# Designing a nanobody against an Azospirillum response regulator

The target is a response regulator from Azospirillum, possibly just one domain of it: MPIRVLIIEDEPLIVLDLKAILGELGCEVAAVAGTAEEALEAAGRERLDLILADIRLPGPMDGIDAVKAIQARARIPVLFVTGNWRELRDRGLPDAMAIGKPYLPSVLRQAIQTVMGQTVTGNGR

The starting nanobody, numbered sequentially along its chain: QVQLQESGGGLVQAGGSLRLSCAASGSISNISSVTWYRQAPGKQREWVATMLKSGILYYASSVEGRFTLSRDNAKNTVYLQMNSLKPEDTAVYYCNLYRDKTYYWGQGTQVTVSS

Predicted starting complex, target first:
Amino acid sequence: MPIRVLIIEDEPLIVLDLKAILGELGCEVAAVAGTAEEALEAAGRERLDLILADIRLPGPMDGIDAVKAIQARARIPVLFVTGNWRELRDRGLPDAMAIGKPYLPSVLRQAIQTVMGQTVTGNGR
Amino acid sequence: QVQLQESGGGLVQAGGSLRLSCAASGSISNISSVTWYRQAPGKQREWVATMLKSGILYYASSVEGRFTLSRDNAKNTVYLQMNSLKPEDTAVYYCNLYRDKTYYWGQGTQVTVSS
């Protein structure tokens, strides 16, 4: 079965780029959430194998809040797409996997494989 | 416009309990989501718990199993039952309501847990 991914990101062009890379990796984008509330709704209704999360979102709850809320209910691997490692550490996620923006597709692929603990199966392997 | 009033804070010994209330005033018929945050002096605001419109509940790991959300729709009120309180739970607690793409904040209520 394909890896089912939640994308937490409010920038449409970044979402499109992530979808393209995930498609090449053979992943299924189960949901896209532009706010923390949308992410929580999606995680409540969808079976998810991976979360790709930005920290910055509109509203008072950010991507770290959303991930913490989701992970408290279900242990889903998370990859942050952010350059703000200091904030992850300061907010109680010192061991969170993250990659910065801008990123190369090969770097994102490797980060996903590392977070999942195995080689991601897809078109280009 | 919706106004929110938190209440139920106070001073309690470690191991004790408090129930916070977040009461909404104005014309509110549906709550899209209600979120509790807390902020200790000199620290960043911390997410505590969220109740979605669907009724799905989310809790921060630091409070899971100790805090419980509930609501009384007739009173337009959401409750945060806080059991087994610890000194590290000391903070001002804020409720935040999301409805119709708008966020509403209460004024906060102080919770102090002494050892």
């Amino acid at each position: 079965m394909p890896i089912r991914v939640l994308i937490i990101e409010d920038e449409p062009l970044i979402v499109l780029d992530l979808k393209a890379i995930l498609g090449e990796l053979g992943c299924e984008v189960a949901a896209v959430a532009g706010t923390a509330e949308e992410a929580l709704e999606a995680a409540g209704r969808e079976r998810l194998d991976l979360i790709l999360a930005d920290i910055r979102l509109p509203g008072p709850m950010d991507g770290i809040d959303a991930v913490k809320a989701i992970q408290a209910r279900a242990r889903i691997p998370v990859l942050f797409v952010t350059g703000n490692w200091r904030e992850l550490r300061d907010r109680g996620l010192p061991d969170a996997m993250a990659i910065g923006k801008p990123y190369l597709p090969s770097v994102l692929r490797q980060a996903i494989q590392t977070v999942m603990g195995q080689t991601v199966t897809g078109n280009g392997r | 416009q919706v106004q929110l009033q938190e209440s139920g804070g106070g001073l309690v010994q470690a191991g004790g309990s408090l129930r916070l209330s977040c009461a909404a005033s104005g014309s509110i018929s549906n709550i899209s989501s209600v979120t509790w945050y807390r902020q200790a002096p000199g620290k960043q605001r911390e997410w505590v718990a969220t109740m979605l419109k669907s009724g799905i509940l989310y809790y921060a790991s630091s409070v899971e199993g100790r805090f419980t959300l509930s609501r009384d729709n007739a009173k337009n009120t959401v409750y945060l039952q806080m059991n087994s309180l610890k000194p590290e739970d000391t903070a001002v607690y804020y409720c935040n309501l999301y409805r119709d793409k708008t966020y509403y904040w209460g004024q906060g209520t102080q919770v102090t847990v002494s050892s």

Every structure here is computed, and every gain, loss or tie in binding is a prediction rather than a measurement.

## CDR2 and CDR1 along the target's helices

Q: What is the net effect of Leu57→Gln, in CDR2, on our baseline, the starting nanobody?

A: Essentially none is predicted. Leu57 only grazes the target's Arg73, while Gln57 hydrogen-bonds to it through the binder's backbone. Such a bond needs no particular side chain, which may explain the tie. The baseline stays.

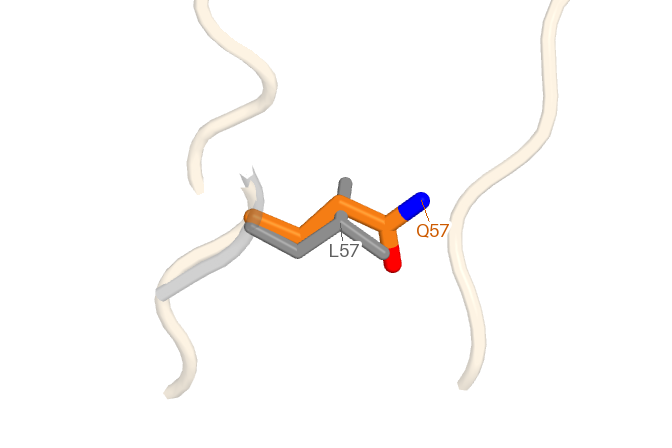
Leu57→Gln, with the old side chain gray and the new one orange; target residues, blue in these close-ups, are too distant to appear here. Throughout, dashed lines are the polar contacts of just the one model drawn; some don't hold up in repeat predictions, and the text doesn't count them.

Q: Suppose Ser33→Lys is introduced into CDR1. What happens to binding?

A: It is predicted to weaken. Ser33 lightly brushes the target's Glu37, whereas lysine forms a salt bridge with Glu41, and the binder's Leu57 gains the backbone bond to Arg73. These contacts look favorable and don't explain the loss. Serine stays.

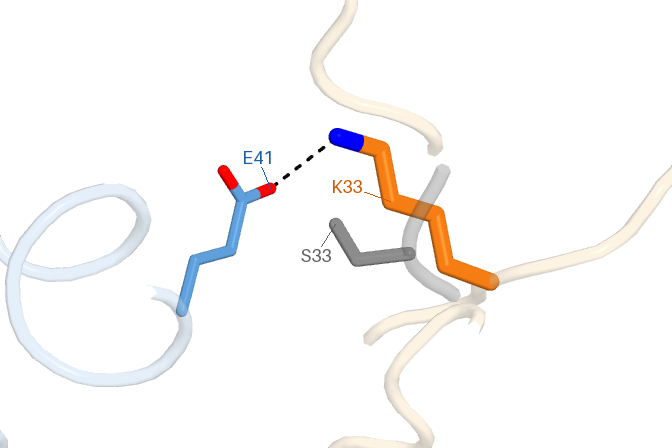
Ser33→Lys beside the target's Glu41, with the old binder laid onto the new pose.

Q: Will the target be bound less tightly after Leu52→Arg in CDR2?

A: Yes, far less tightly, by prediction. Leu52 rests against the target's Leu40 and Glu41, but the arginine candidate has no reliable modelled placement. Despite the acid nearby, this spot probably suits a compact hydrophobic side chain. Leucine stays.

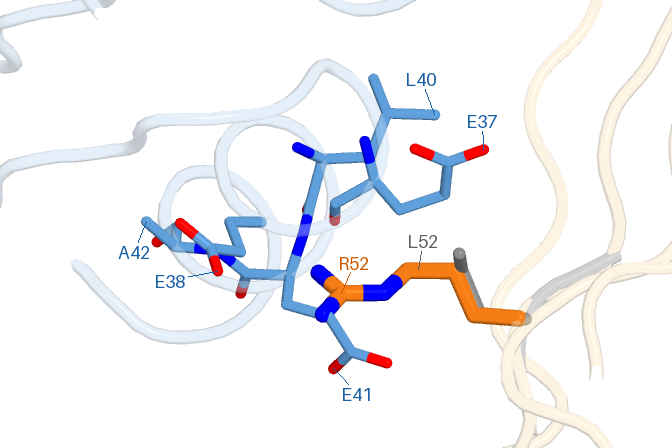
Leu52→Arg laid onto the earlier pose, among the target's Glu37, Glu38, Leu40, Glu41 and Ala42.

## CDR3 at Pro60, and CDR2 at Leu40

Q: Does Asn96→Tyr, in CDR3, do anything to binding?

A: Not really, it is predicted to be neutral. Tyrosine packs against the target's Pro60, which asparagine hardly reaches. The binder's Tyr98 and Lys101 gain bonds to Glu38, and Leu57 to Arg73, but Trp105 leaves Pro60 and Tyr58 loses its bond to Gly44. The changes may cancel, and the baseline stands.

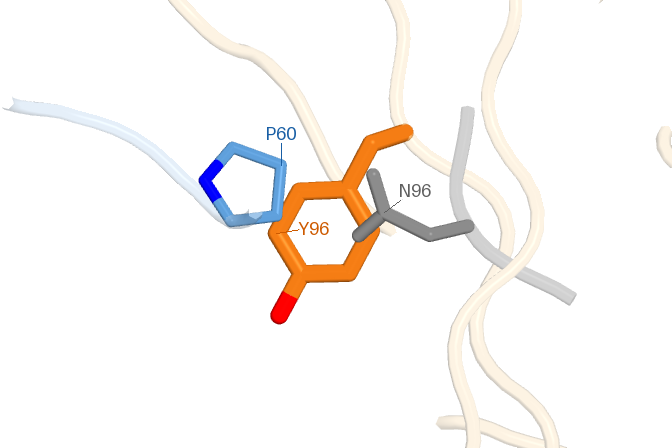
Asn96→Tyr next to the target's Pro60.

Q: Gain, loss or no change from Tyr58→Phe in CDR2?

A: A large predicted loss. Tyr58 packs against the target's Leu40, Ala69, Ile70 and Arg73 and hydrogen-bonds to the backbone of Leu40 and Gly44. With phenylalanine, the model cannot settle on a complex. Only a hydroxyl is missing, so that group probably helps seat the ring. Tyrosine stays.

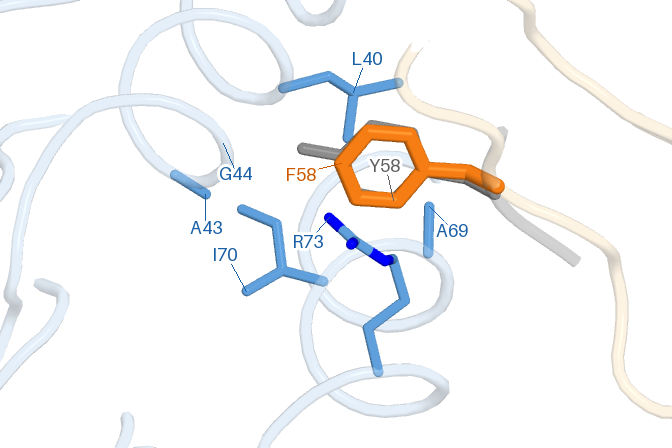
Tyr58→Phe among the target's Leu40, Ala43, Gly44, Ala69, Ile70 and Arg73.

## Around Glu37, Glu38 and Glu41

Q: Is Ser32→Arg, in CDR1, bad news for binding?

A: No, good news: predicted binding rises sharply. Serine makes no lasting contact, while arginine forms salt bridges with both Glu38 and Glu41 on the target. Its long, positive side chain seems well matched to this acidic helix face. The binder's Lys101 also pairs with Glu38, Tyr37 meets Met61, and Leu57 bonds to Arg73. This candidate becomes the baseline.

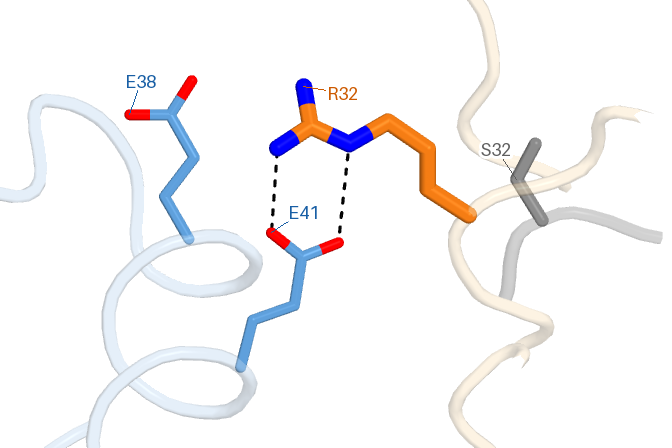
Ser32→Arg with the target's Glu38 and Glu41.

Q: What is the net effect of Tyr58→Phe + Tyr98→Gln + Tyr103→Thr?

A: A large predicted loss, with no trustworthy complex. In the baseline, Tyr58 grips the target's Leu40 patch. In CDR3, Tyr98 lies on Glu37 and bonds to Glu38, while Tyr103 bonds to Glu37 and covers Gly59 and Pro60. Phe58 was damaging alone, so this says little about the other two mutations. None is kept.

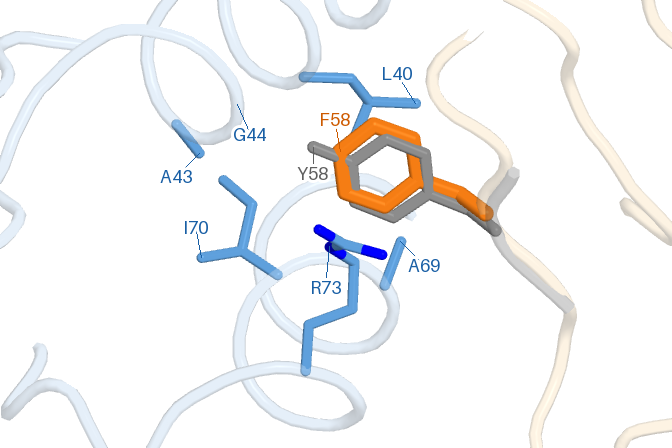
Tyr58→Phe, one of the three mutations, near the target's Leu40, Ala69 and Arg73.

Q: Suppose Tyr98→Arg goes into CDR3. How does binding respond?

A: It is expected to weaken greatly. Arginine still packs on the target's Glu37 and replaces tyrosine's hydrogen bond with salt bridges to Glu38 and Glu41. However, the binder's Arg32 and Lys101 both lose Glu38, and Tyr37 loses Met61. The new charge may be competing for acids that already have partners. Tyrosine stays.

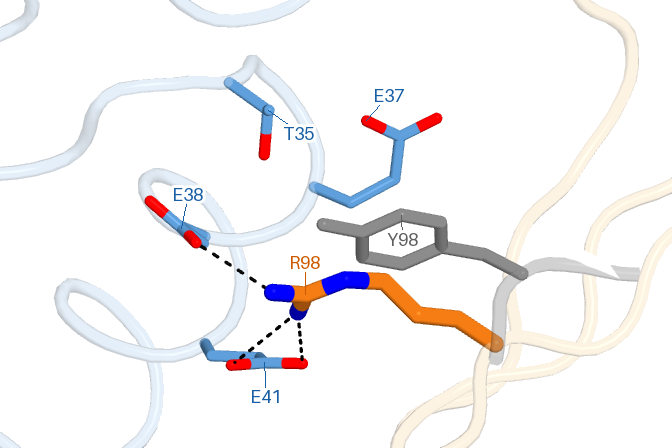
Tyr98→Arg with the target's Thr35, Glu37, Glu38 and Glu41.

## Side-chain size at Pro60 and Leu40

Q: Will the target be held less tightly after Asn96→Gly?

A: Yes, less tightly, the prediction says. Asparagine's faint contact with the target's Pro60 disappears, as does that of the binder's Tyr37 with Met61, although Ser33, Trp47 and Tyr98 pick up packing on Glu37, Asp65 and Thr35, respectively. Since tyrosine is tolerated here, glycine may leave a gap or loosen CDR3. The baseline stands.

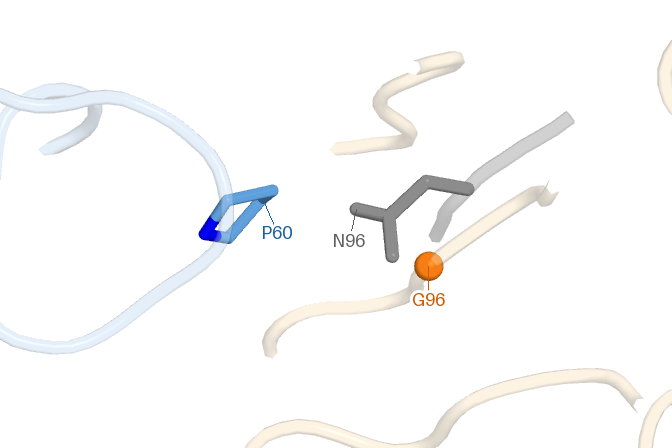
Asn96→Gly near the target's Pro60.

Q: Does Tyr58→Trp do anything to binding?

A: Yes, it greatly weakens predicted binding. Tryptophan keeps the hydrogen bond to the target's Leu40 backbone and the packing on Leu40 and Arg73, but trades Ala69 for Ala43, Gly44 and Ile70. The binder's Arg45 gains a bond to Pro60, and Lys101 loses Glu38. With phenylalanine also faring badly, the site seems to need tyrosine's shape as well as its hydroxyl. Tyr58 stays.

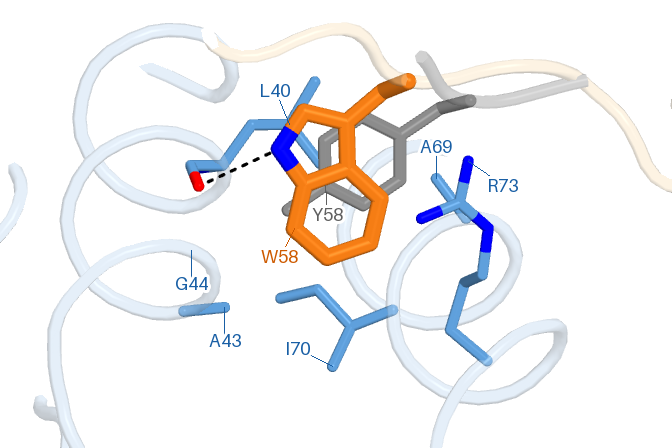
Tyr58→Trp among the target's Leu40, Ala43, Gly44, Ala69, Ile70 and Arg73.

## CDR1 and CDR3 facing Glu38

Q: Gain, loss or no change from Arg32→Ala?

A: A large loss is predicted. Alanine has no lasting target contact, so arginine's salt bridges to Glu38 and Glu41 vanish. The binder's Ser54 gains a hydrogen bond to Glu41 and Tyr58 packs on Ile70, apparently without making up the difference. Arginine stays.

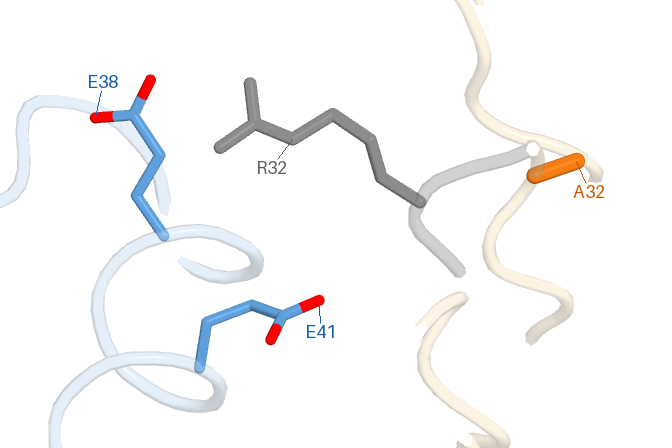
Arg32→Ala opposite the target's Glu38 and Glu41.

Q: Is Arg32→Asn bad news for binding?

A: Yes, predicted binding suffers. Asparagine holds neither of the target's glutamates that arginine pairs with, and the binder's Lys101 loses Glu38 too. Taken with serine and alanine, this suggests that position 32 needs reach and positive charge, and that polarity alone falls short. Arginine stays again.

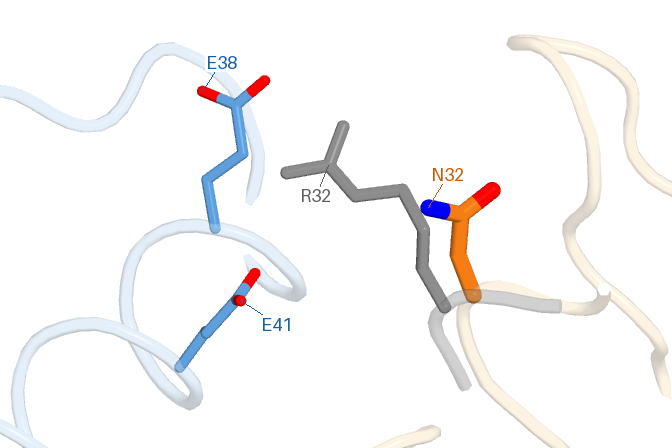
Arg32→Asn opposite the target's Glu38 and Glu41.

Q: What is the net effect of Tyr98→Leu?

A: A net gain in predicted binding. Leucine keeps the packing on the target's Glu37 but gives up tyrosine's hydrogen bond to Glu38, and the binder's Lys101 loses its salt bridge there. Those losses don't explain a gain, though they suggest that uncharged packing is enough at position 98. This candidate becomes the baseline.

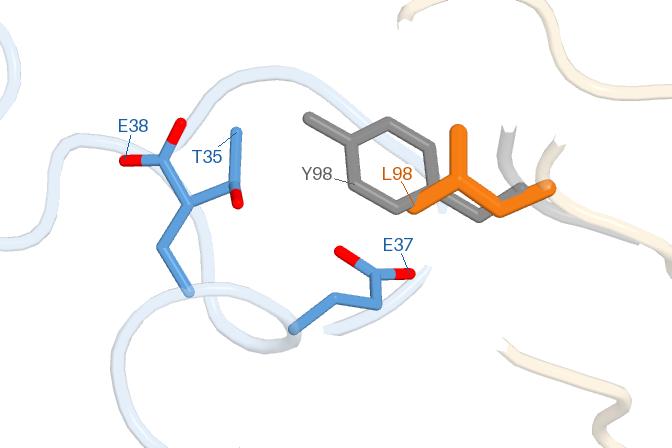
Tyr98→Leu with the target's Thr35, Glu37 and Glu38.

## CDR2 beside Gly44

Q: Suppose Ile56→Tyr is introduced into CDR2. What happens?

A: Binding would probably weaken. Both side chains pack against the target's Gly44, and tyrosine adds a hydrogen bond to its backbone. The contacts offer no reason for the drop, a reminder that an extra bond need not be an improvement. Isoleucine stays.

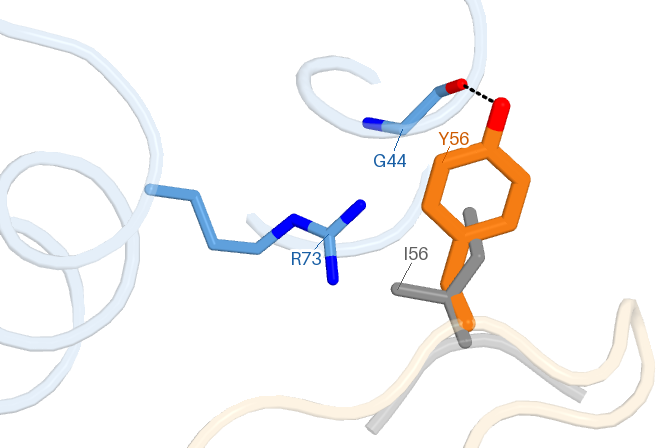
Ile56→Tyr near the target's Gly44 and Arg73.

## Between Glu37 and the Gly59–Pro60 loop

Q: Will the target be bound less tightly after Ser33→Ala + Leu98→Tyr + Tyr103→His?

A: No, more tightly, by prediction. Ala33 packs on the target's Glu37, which serine only skimmed. The restored Tyr98 covers Thr35, Glu37 and Glu38 and bonds to Glu38. His103 keeps tyrosine's bond to Glu37 and its packing on Glu37, Gly59 and Pro60, and adds Thr35.

The binder's own Thr35 and Asn96 now sit against Pro60, and Arg45 bonds to the Gly59 backbone, while Tyr37 leaves Met61 and Ile56 eases off Gly44. The fit around the loop may be snugger, but no single mutation can take the credit. All three enter the baseline.

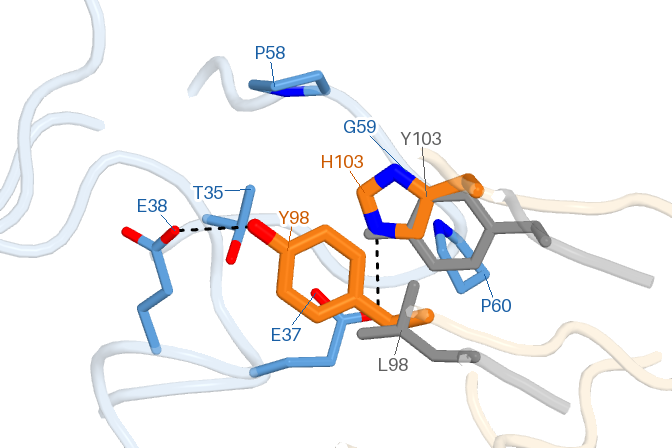
Tyr103→His and Leu98→Tyr with the target's Thr35, Glu37, Glu38, Pro58, Gly59 and Pro60.

Q: Does His103→Thr do anything to binding?

A: Yes, predicted binding falls steeply. Threonine touches only the target's Pro60, giving up Thr35, Gly59 and the bond to Glu37. The binder's Ala33, Thr35 and Arg45 also lose their new contacts, though Ile56 regains Gly44. Threonine is probably too short to span helix and loop as histidine and tyrosine do. Histidine stays.

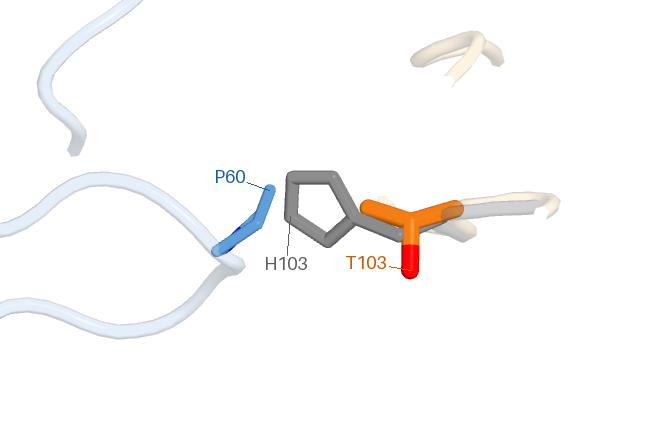
His103→Thr beside the target's Pro60, with the old binder laid onto the new pose.

## Across the binding face

Q: Gain, loss or no change from Leu52→Ala + Tyr58→Glu + Tyr98→Leu?

A: A large predicted loss, and no dependable model of the complex. Leu52 and Tyr58 both pack on the target's Leu40 in the baseline, and Tyr98 lies over Glu37 and Glu38. Leu98 helped earlier, so suspicion falls on shrinking position 52 and putting a charge at 58, though neither is isolated. The baseline stands.

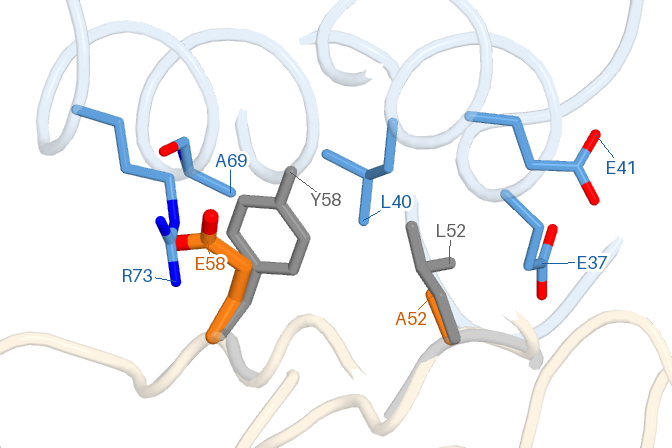
Tyr58→Glu and Leu52→Ala laid onto the earlier pose, near the target's Glu37, Leu40, Glu41, Ala69 and Arg73.

Q: Is Arg32→Asn + Ile56→Ala + Asn96→Met bad news for binding?

A: Yes, predicted binding suffers badly. Asn32 loses both salt bridges and merely grazes the target's Glu41. Ala56 drops isoleucine's faint contact with Gly44. Met96 keeps Pro60 and adds Glu37, while the binder's His103 loses its packing on both. Asn32 hurt alone and likely contributes, but the shares cannot be separated. None is kept.

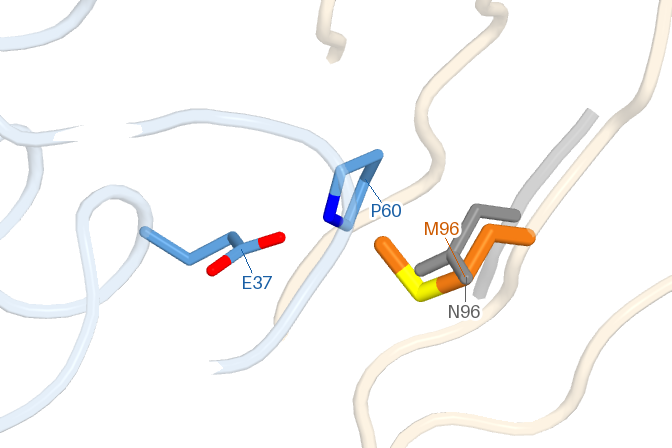
Asn96→Met, one of the three mutations, with the target's Glu37 and Pro60.

## What this target wants

The best design overall carries Ser32→Arg + Ser33→Ala + Tyr103→His, with position 98 back at its original tyrosine. Its interface is confidently modelled, and it is predicted to bind far better than the starting nanobody.

Its sequence: QVQLQESGGGLVQAGGSLRLSCAASGSISNIRAVTWYRQAPGKQREWVATMLKSGILYYASSVEGRFTLSRDNAKNTVYLQMNSLKPEDTAVYYCNLYRDKTHYWGQGTQVTVSS

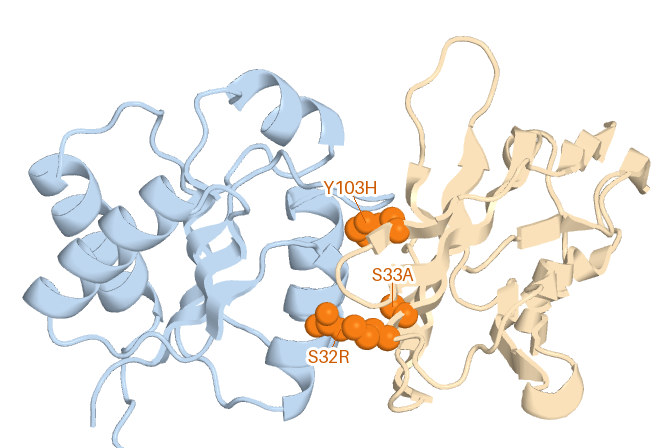
The final complex, with the target pale blue, the binder pale orange and the side chains that differ from the start as orange spheres.

The predictions favor arginine at binder position 32, reaching the target's Glu38 and Glu41. Over the target's Leu40, they favor leucine at 52 and specifically tyrosine at 58. Position 103 does well with a hydrogen-bonding ring that spans Glu37 and the Gly59–Pro60 loop. Position 98 takes an uncharged packer, leucine or tyrosine, and a small residue suits 33. The binder's framework completes the interface, with Tyr37, Arg45 and Trp105 around the target's Pro60, and Trp47 on Met61, Asp65 and Ala69.

The predictions disfavor adding positive charge just because the surface is acidic: Lys33, Arg52 and Arg98 all do worse. They also argue against short, neutral residues at 32, substitutes for Tyr58, tyrosine at 56, glycine at 96 and threonine at 103.